The binder covers a stretch of helical surface that is greasy along its middle and edged with charge, with a loop at one side. The target is the type IVB secretion system protein IcmH/DotU from *Burkholderia multivorans*, and the sequence shown may be only one domain of it. The binder is a minibinder of 81 residues that meets this surface with two of its helices.

Target sequence: MAPPEAFEQRLIQVKAASNPLLEASRVLLRAQADMPEKFASKNAVASLRALLEQEVRTFEKLCEQANIRRDHMIGALYCLCTALDETATQTAWGKAGSAGIAWIKGGLATTFHGDLAGGDKVYLLIGRLLEDPHEHRDLLEVIYRTLSLGFEGRYRGGADGT
Starting binder sequence: MSKEEIRRPFFDYMDKFLEVVDEFSKKRGDSEEDRMLTHFKARRLLIEGFMSMASPEGKKFLEEQLRKVDREEEEFLRRNR

The two are predicted to dock like this:
């Protein structure tokens, strides 16, 4: 089995990419695209969760060491984690079983975004980015990639019955 | 936000967002089907965003916009298999 790519090699790739933020995001985007529909056991779901949490930490380190703007890193992380959580809830294991319940209770977006003052929803972020699309082009491209992979940002307002 | 307060920023932001999304789709070389499916997802995302800030009257306007997206998507899929 080939060893995992070393952090330093990934950092070189990120710094050399035309969109470094997108390159840093690539493993999380792949996870969105290739999310397994079924698992044999909830231990496999927990293993996937642990791998994704480690990848979020790696993403943060890559962005920091590649000198990617902090606001772009935070925005990308929020969008990626939200897209992964949504994808997980749409799988068979996410809809049923105790493993799916455990994921929903402690979603990736809550885990990593909850460390930030004031939660911004993806749409509020988009509105700010669109005031200067050229300045924020790298982050807009990450958001576009989550949409192309199936992120829907599902509407929930009517469910509250207000 | 009332219907009147939502209407202009909604269409302004929608136009800007769709222009950016279309540009990235062309850069990536998406098929027409993939481009249009992403286009409809982008519209739903912004409609959902405005929904969270809307008064009941504003939500009615946004629900009409959502139904329009649904009809357009159905027509696209029916017409182009």
């Amino acid at each position: 089995m080939a060893p995992p790519e070393a952090f330093e090699q990934r950092l070189i790739q990120v710094k050399a990419a035309s969109n470094p933020l997108l390159e840093a995001s690539r493993v999380l985007l792949r996870a969105q695209a290739d999310m397994p529909e079924k698992f044999a056991s909830k231990n496999a779901v927990a293993s996937l969760r642990a791998l994704l949490e480690q990848e979020v930490r790696t993403f943060e380190k890559l962005c920091e060491q590649a000198n990617i703007r902090r606001d772009h890193m935070i925005g990308a992380l929020y969008c990626l984690c939200t897209a992964l959580d949504e994808t997980a809830t749409q799988t068979a294991w996410g809809k049923a079983g105790s493993a799916g319940i455990a994921w929903i209770k402690g979603g990736l977006a809550t885990t990593f975004h909850g460390d930030l003052a004031g939660g911004d929803k993806v749409y509020l972020l988009i509105g700010r980015l669109l005031e200067d699309p050229h300045e924020h082009r790298d982050l807009l491209e990450v958001i576009y990639r989550t949409l192309s992979l199936g992120f829907e940002g599902r509407y929930r307002g009517g469910a509250d019955g207000t | 936000m009332s219907k009147e307060e939502i209407r202009r920023p909604f269409f302004d932001y929608m136009d800007k967002f769709l222009e950016v999304v279309d540009e990235f789709s062309k850069k990536r070389g998406d098929s027409e089907e993939d481009r249009m499916l992403t286009h409809f997802k982008a519209r739903r995302l912004l409609i959902e965003g405005f929904m969270s800030m809307a008064s009941p009257e504003g939500k009615k306007f946004l629900e009409e916009q959502l139904r329009k997206v649904d009809r357009e998507e159905e027509e696209f899929l029916r017409r182009n298999r």

On the target, I126, L130, L140 and L147 supply most of the grease, Y123 and Y144 add aromatic rings, and R137, E141 and R145 bring charge. On the starting binder, F17 in helix 1 lies against I126, L130 and L147, while E23 and K27 form salt bridges with R137 and E141. Helix 2 adds smaller contacts, among them L45 on I126 and M53 on Y123.

Every structure and every binding effect here is a computed estimate, and only experiments could confirm it. Each variant is compared with the parent, meaning the best design so far. A variant that is predicted to bind better becomes the next parent; otherwise the parent stays.

## L45F

Does L45F render the binder less effective at binding the target? No, it is predicted to be more effective, and the variant becomes the parent. Position 45 is in helix 2, where the parent's leucine touches only I126. The phenylalanine reaches V122, Y123, I126, L147, F151, E152 and G153. A likely reason is size: a large, flat, greasy ring can cover more of this greasy pocket than leucine does. Nearby, K41 gives up its packing on L147 and G150 and hydrogen-bonds to the backbone of S148.

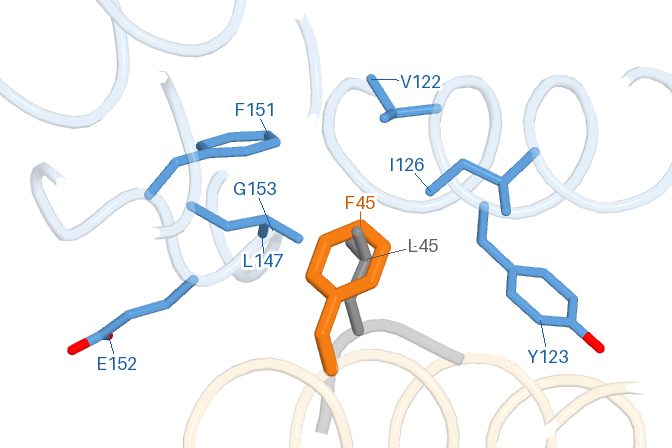
Close-up of L45F, with the old side chain gray, the new one orange and target residues V122, Y123, I126, L147, F151, E152 and G153 blue. Throughout, dashed lines are the polar contacts of just the one model drawn; the text counts only contacts that most of the models share.

## F45G with F50T

Does the variant carrying F45G and F50T still hold onto the target as well as before? No, it is predicted to hold on far less well, so the parent stays. Both residues are in helix 2. In the parent, F45 fills the pocket around I126 and L147, and F50 lies on Y123. The variant has no reliably predicted docked position, so its new contacts can't be read. Glycine has no side chain and threonine is small, so lost greasy surface probably matters, but the two changes can't be told apart.

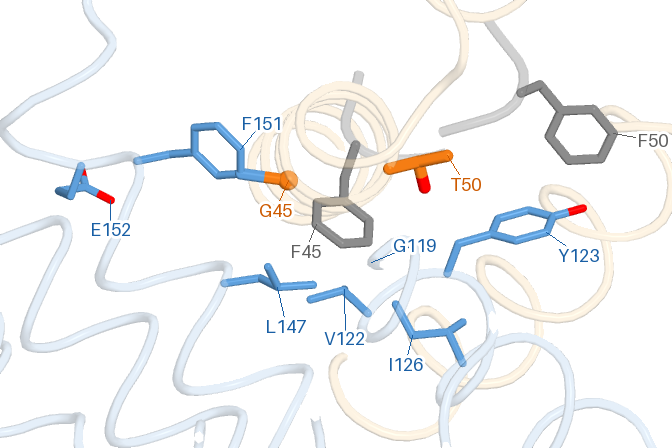
Close-up of F45G and F50T beside target residues G119, V122, Y123, I126, L147, F151 and E152.

## F17Y

Should F17Y be avoided? Yes, predicted binding drops sharply, and the parent is kept. F17 sits in helix 1 and presses on I126, L130 and L147, all greasy target residues. Tyrosine is nearly the same shape but carries a hydroxyl group. With that one change, the prediction no longer settles on a way to dock. The probable cause is polarity: the hydroxyl is poorly suited to such greasy surroundings.

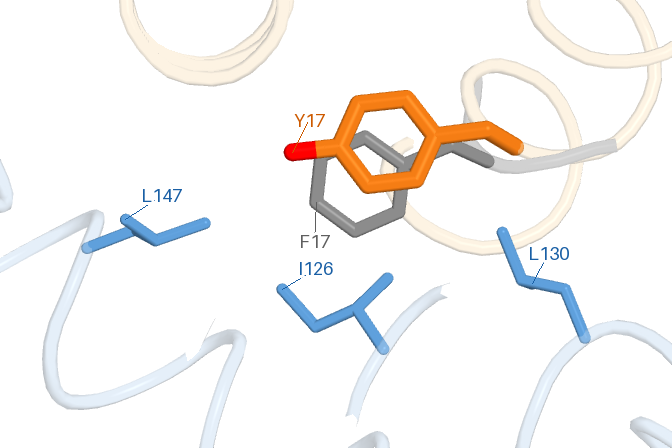
Close-up of F17Y, laid onto the earlier design's pose, with target residues I126, L130 and L147.

## F17M with R28Y

Characterise the effect of F17M and R28Y together on binding to the target. Strongly unfavourable: binding is predicted to suffer badly, and the parent stays. Both positions are in helix 1. The parent's F17 packs against I126, L130 and L147, while R28 hydrogen-bonds to Y144 and S148 and lies close to R145, a residue of like charge. The variant gives no dependable docked arrangement. Methionine is greasy but lacks a ring, and tyrosine lacks arginine's charge; which of these losses matters more is left open.

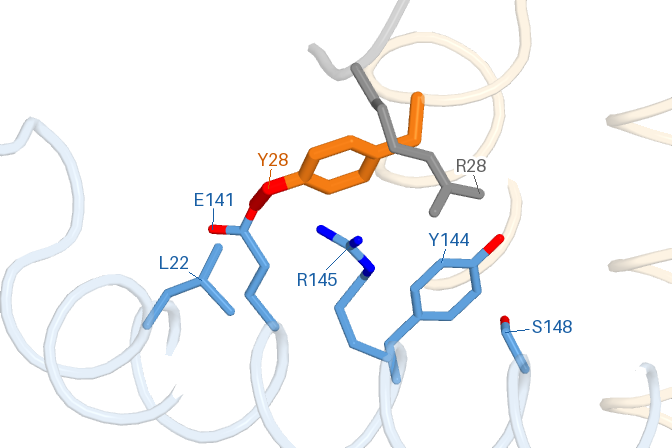
Close-up of R28Y, with target residues L22, E141, Y144, R145 and S148.

## S25F with F45Y

Say whether S25F and F45Y, made together, hurt or help the binder's binding to the target. They hurt, and the predicted loss is large; the parent is unchanged. S25, in helix 1, only grazes Y144 in the parent, whereas F45 in helix 2 is deep in contact with V122, Y123, I126, L147 and the loop from F151 to G153. No trustworthy pose emerges for the variant. One change adds bulk beside Y144 and the other adds a hydroxyl to a mostly greasy pocket. Either could be to blame.

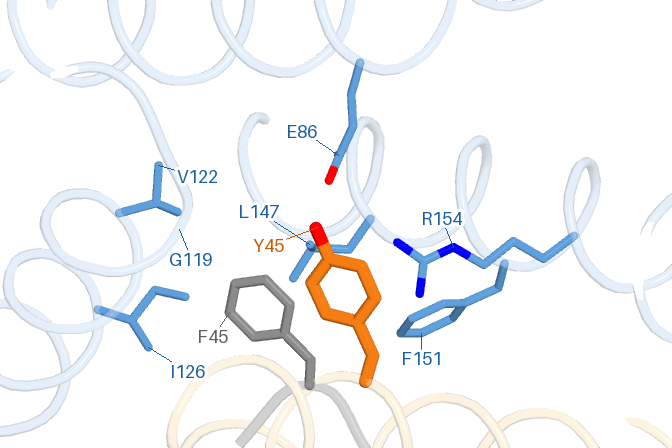
Close-up of F45Y, with target residues E86, G119, V122, I126, L147, F151 and R154.

## S25A with F45G

Would S25A and F45G disrupt binding to the target? Yes, binding is predicted to be severely disrupted, and the parent carries on. S25 makes only a slight contact with Y144, so trimming it to alanine removes little. F45G, by contrast, removes the whole ring that touches seven target residues. Again the prediction finds no convincing docked position. The missing ring is the likelier cause, though this variant alone doesn't prove it.

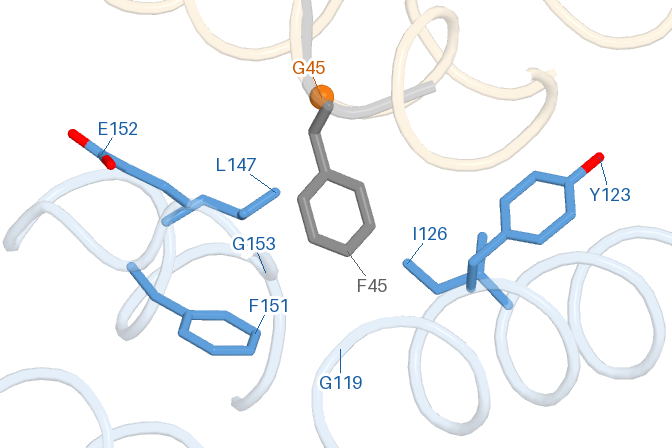
Close-up of F45G, laid onto the earlier design's pose, with target residues G119, Y123, I126, L147, F151, E152 and G153.

## R44K

Does R44K render the binder less effective at binding the target? No; it is predicted to be about equally effective, and the parent stays. R44 is in helix 2 but has no lasting contact with the target in the parent, and the lysine has none either. Both side chains are long and positively charged, so a small effect is unsurprising.

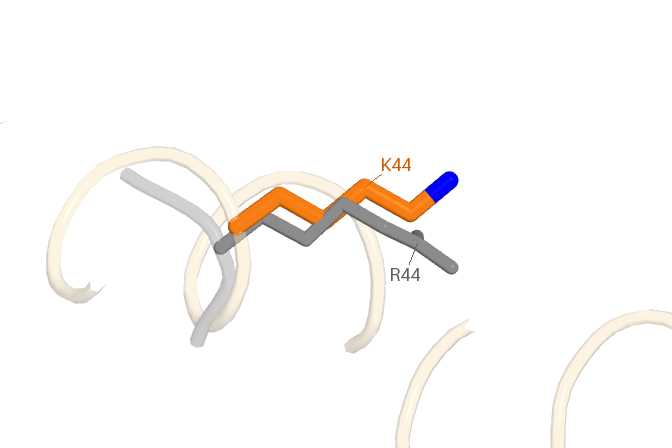
Close-up of R44K, where no target residue is close enough to be drawn.

## K41M with F45N

Does the variant with K41M and F45N still hold onto the target as well as before? No, its predicted hold is far weaker, and the parent remains. Both positions are in helix 2. M41 swaps the parent's hydrogen bond to the backbone of S148 for packing on G150, F151 and R154. N45 keeps only L147 out of F45's broad set of contacts. D34 and L37 of the binder newly touch F151, yet this doesn't make up the difference. Asparagine is smaller and more polar than phenylalanine, which probably leaves the pocket underfilled, although K41M may contribute.

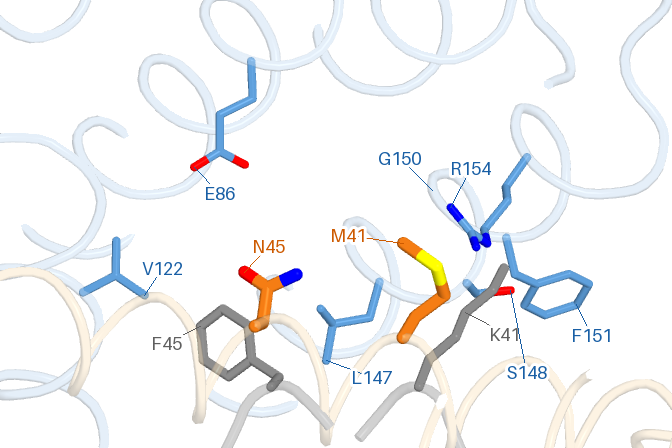
Close-up of K41M and F45N, with target residues E86, V122, L147, S148, G150, F151 and R154.

## S25W with G49Q

Should S25W with G49Q be avoided? Yes, binding is predicted to drop, and the parent stays. Here both new side chains gain something: W25, in helix 1, hydrogen-bonds to Y144, and Q49, in helix 2, packs on Y123. But the whole binder shifts. K27 loses its salt bridge with E141 and R28 its packing on Y144, while R28 gains a salt bridge with E152. Two much larger side chains may force the shift, but the contacts don't show which one matters.

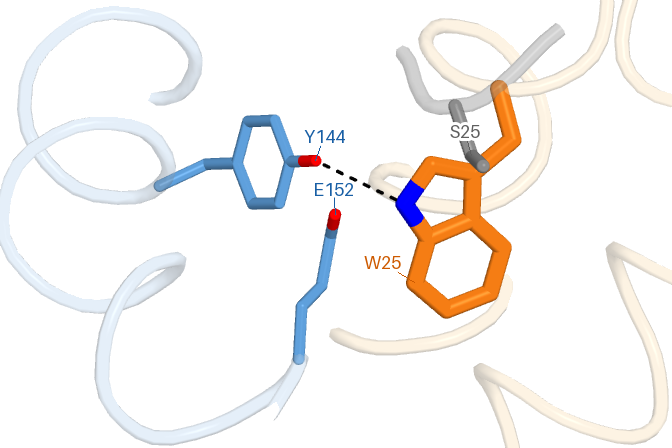
Close-up of S25W, with target residues Y144 and E152.

## K16N

Characterise the effect of K16N on binding to the target. Unfavourable: binding is predicted to suffer, and the parent is retained. K16, in helix 1, lies along L130 in the parent. N16 instead hydrogen-bonds to the backbone of L130. The pose moves, F17 loses I126, and K27 loses E141, while Y13 gains contact with E131. Asparagine is shorter than lysine and uncharged, so it probably covers L130 less well, and the new hydrogen bond doesn't compensate.

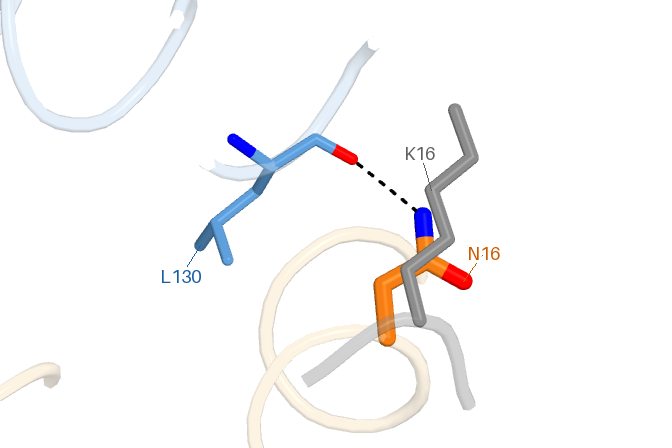
Close-up of K16N, with target residue L130.

## L46H

Say whether L46H hurts or helps the binder's binding to the target. It hurts, according to the prediction, so the parent stays. L46, in helix 2, makes only light contact with Y123, and H46 makes no steady contact at all. The pose shifts as well: the salt bridges from E23 to R137 and from K27 to E141 disappear, even as F17 and F45 both reach I143. Histidine is more polar than leucine, which may suit this greasy neighbourhood poorly.

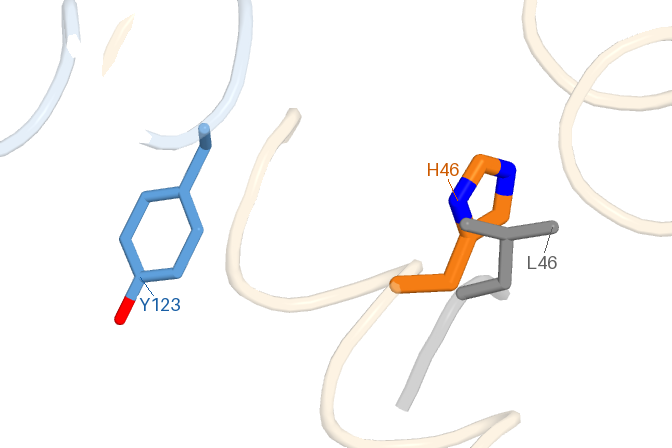
Close-up of L46H, with target residue Y123.

## S25A with K41N

Would S25A and K41N disrupt binding to the target? No, together they are predicted to enhance it, and this variant becomes the parent. A25, in helix 1, now packs on Y144. N41, in helix 2, hydrogen-bonds to the backbone of L147 and packs on that residue, where K41 had hydrogen-bonded to the backbone of S148. F17 and F45 also gain I143. K27 loses E141, so losing that salt bridge need not spoil a design. A small alanine may sit more neatly by Y144, but the credit can't be divided between the two changes.

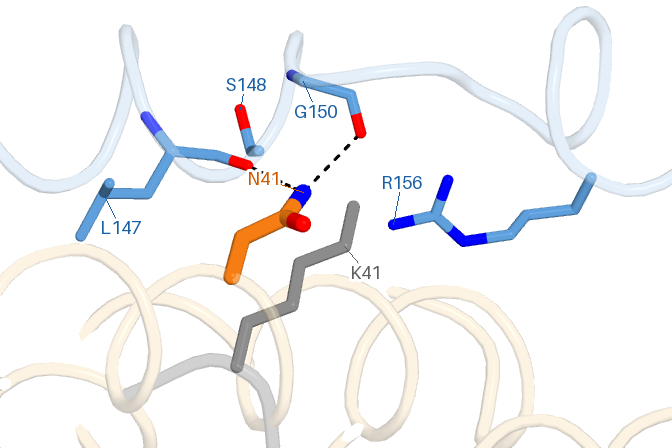
Close-up of K41N, with target residues L147, S148, G150 and R156.

## E48N

Does E48N render the binder less effective at binding the target? No, it is predicted to be more effective, and the variant becomes the parent. In the previous parent, E48 in helix 2 lies near E86 of the target, and the two negative charges should repel. N48 is neutral, hydrogen-bonds to the backbone of E152 and packs on G153 and R154. Relief from that repulsion is a plausible part of the gain. R44 also comes to pack on E152.

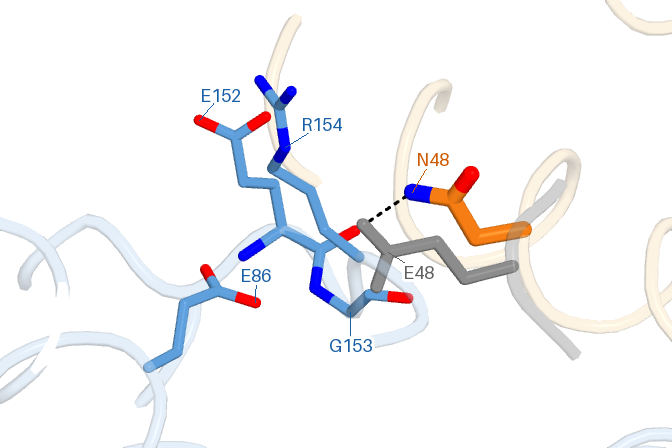
Close-up of E48N, with target residues E86, E152, G153 and R154.

## V20L with F50V

Does the variant with V20L and F50V still hold onto the target as well as before? No, it is predicted to hold on less well, and the parent stays. V20, in helix 1, packs on P133 and L140; L20 keeps L140 but loses P133. In helix 2, V50 still touches Y123, as F50 does. Elsewhere, S52 loses its hydrogen bond to the backbone of G119, though R44 gains a salt bridge with E152. Both new side chains are greasy, so polarity isn't the explanation, and the two changes can't be separated.

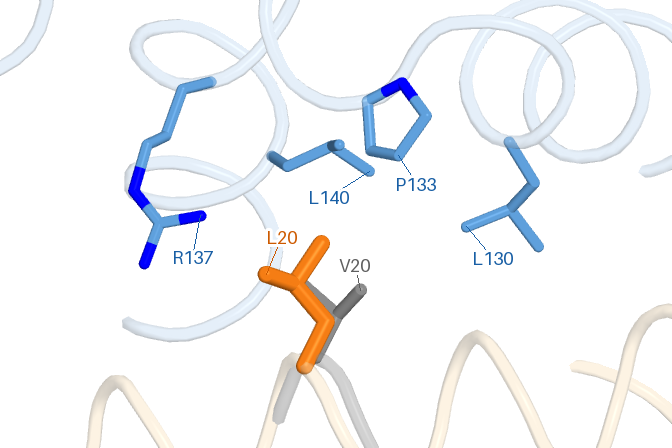
Close-up of V20L, with target residues L130, P133, R137 and L140.

## F17Y on the newer parent

Should F17Y be avoided now that the parent has changed? Yes, binding is again predicted to fall steeply, and the parent is kept. In this parent F17 packs on L130, I143 and L147, so its surroundings are still entirely greasy. Once more the tyrosine variant has no docked position that can be relied on. The added hydroxyl remains the simplest suspect, since it is the only difference between the two side chains.

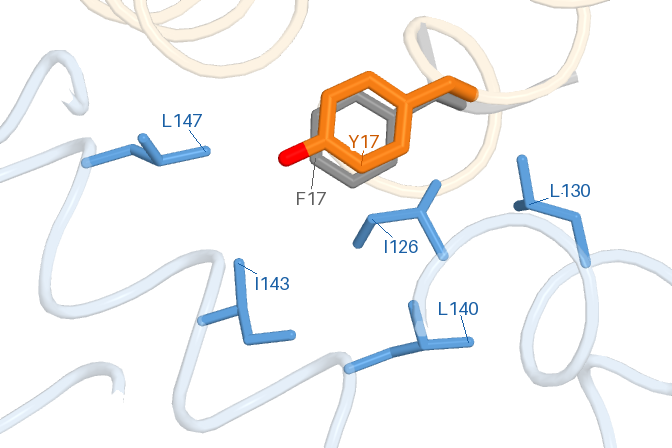
Close-up of F17Y, laid onto the earlier design's pose, with target residues I126, L130, L140, I143 and L147.

## R28N with D34H

Characterise the effect of R28N and D34H on binding to the target. Neutral: predicted binding is about unaltered, and the parent stays. N28, in helix 1, keeps a hydrogen bond to Y144 but gives up R28's bond to S148 and its packing on Y144 and R145. It also removes a positive charge from beside R145. H34, at the start of helix 2, newly hydrogen-bonds to the backbone of S148. Gains and losses may simply balance.

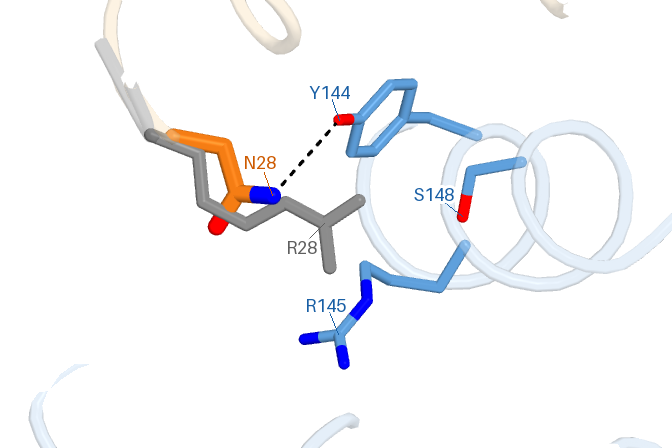
Close-up of R28N, with target residues Y144, R145 and S148.

## F50H

Say whether F50H hurts or helps the binder's binding to the target. Neither, as far as the prediction can tell, and the parent stays. F50, in helix 2, packs on Y123, and H50 does the same. Histidine is more polar but also has an aromatic ring, which may be why the contact survives. Y13 picks up contacts with Y123 and I126 without a clear overall benefit.

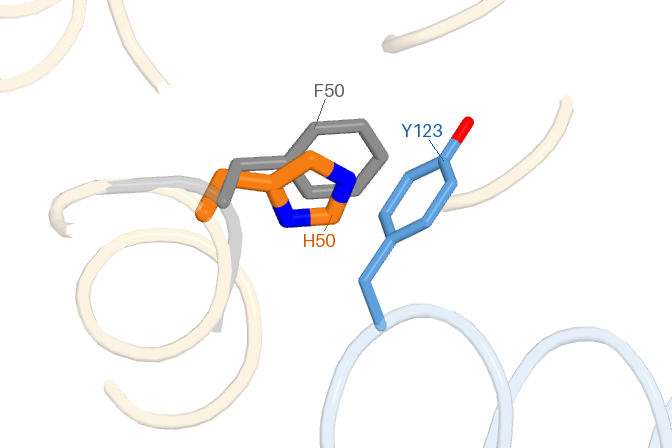
Close-up of F50H, with target residue Y123.

## E33R with R44K

Would E33R and R44K disrupt binding to the target? No, binding looks undisturbed in the prediction, and the parent stays. Position 33, in helix 2, has no steady target contact before or after, even though its charge is reversed. R44 now packs on E152, and K44 does too, adding a salt bridge. Both side chains at 44 are positive, so either can suit the negative E152.

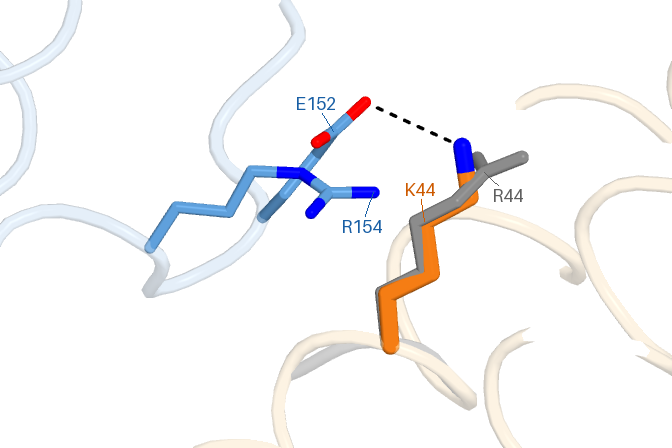
Close-up of R44K, with target residues E152 and R154.

## What this target wants from a binder

The best design overall is the E48N variant, which carries L45F, S25A, K41N and E48N and is predicted to bind far better than the start.

Final binder sequence: MSKEEIRRPFFDYMDKFLEVVDEFAKKRGDSEEDRMLTHFNARRFLINGFMSMASPEGKKFLEEQLRKVDREEEEFLRRNR

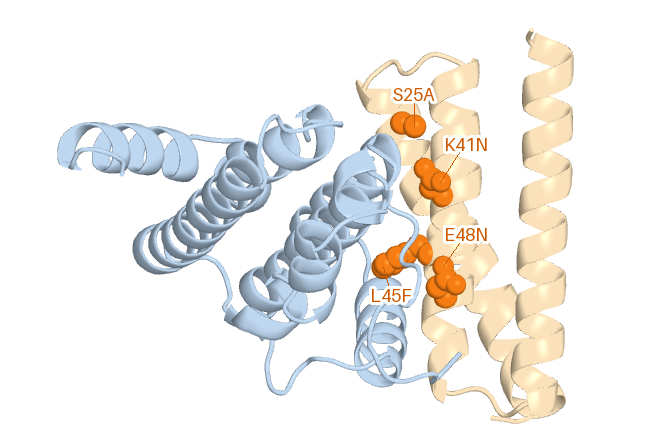
The whole final complex, with the target pale blue, the binder pale orange and the side chains that differ from the start shown as orange spheres.

The predictions favor a greasy core built from two aromatic side chains. Position 17 needs phenylalanine facing L130, I143 and L147: tyrosine fails there on two different parents, and methionine fails too, though alongside R28Y. Position 45 also favors phenylalanine, which beats leucine on its own. Glycine, tyrosine and asparagine all do badly there, but always in company with another change.

Around that core, the needs are more modest. Position 46 favors greasy leucine over histidine, and position 16 favors long lysine over asparagine. Position 50 accepts phenylalanine or histidine against Y123; threonine and valine appear only in losing pairs. V20 suits P133 and L140, though the case against leucine is likewise tied to a partner change.

Near Y144, a small residue at 25 looks safest, since alanine is part of a winning pair while phenylalanine and tryptophan appear only in losing ones. Asparagine at 41 shares that win. At 48, neutral asparagine is favored over glutamate, whose charge sits near E86. At 44, either arginine or lysine serves beside E152.

What to avoid, then, is a hydroxyl at 17, a small or polar side chain at 45, and negative charge at 48. Y13, E23 and F24 also touch the target in the final design, but no variant changes them, so how much they matter remains an open question.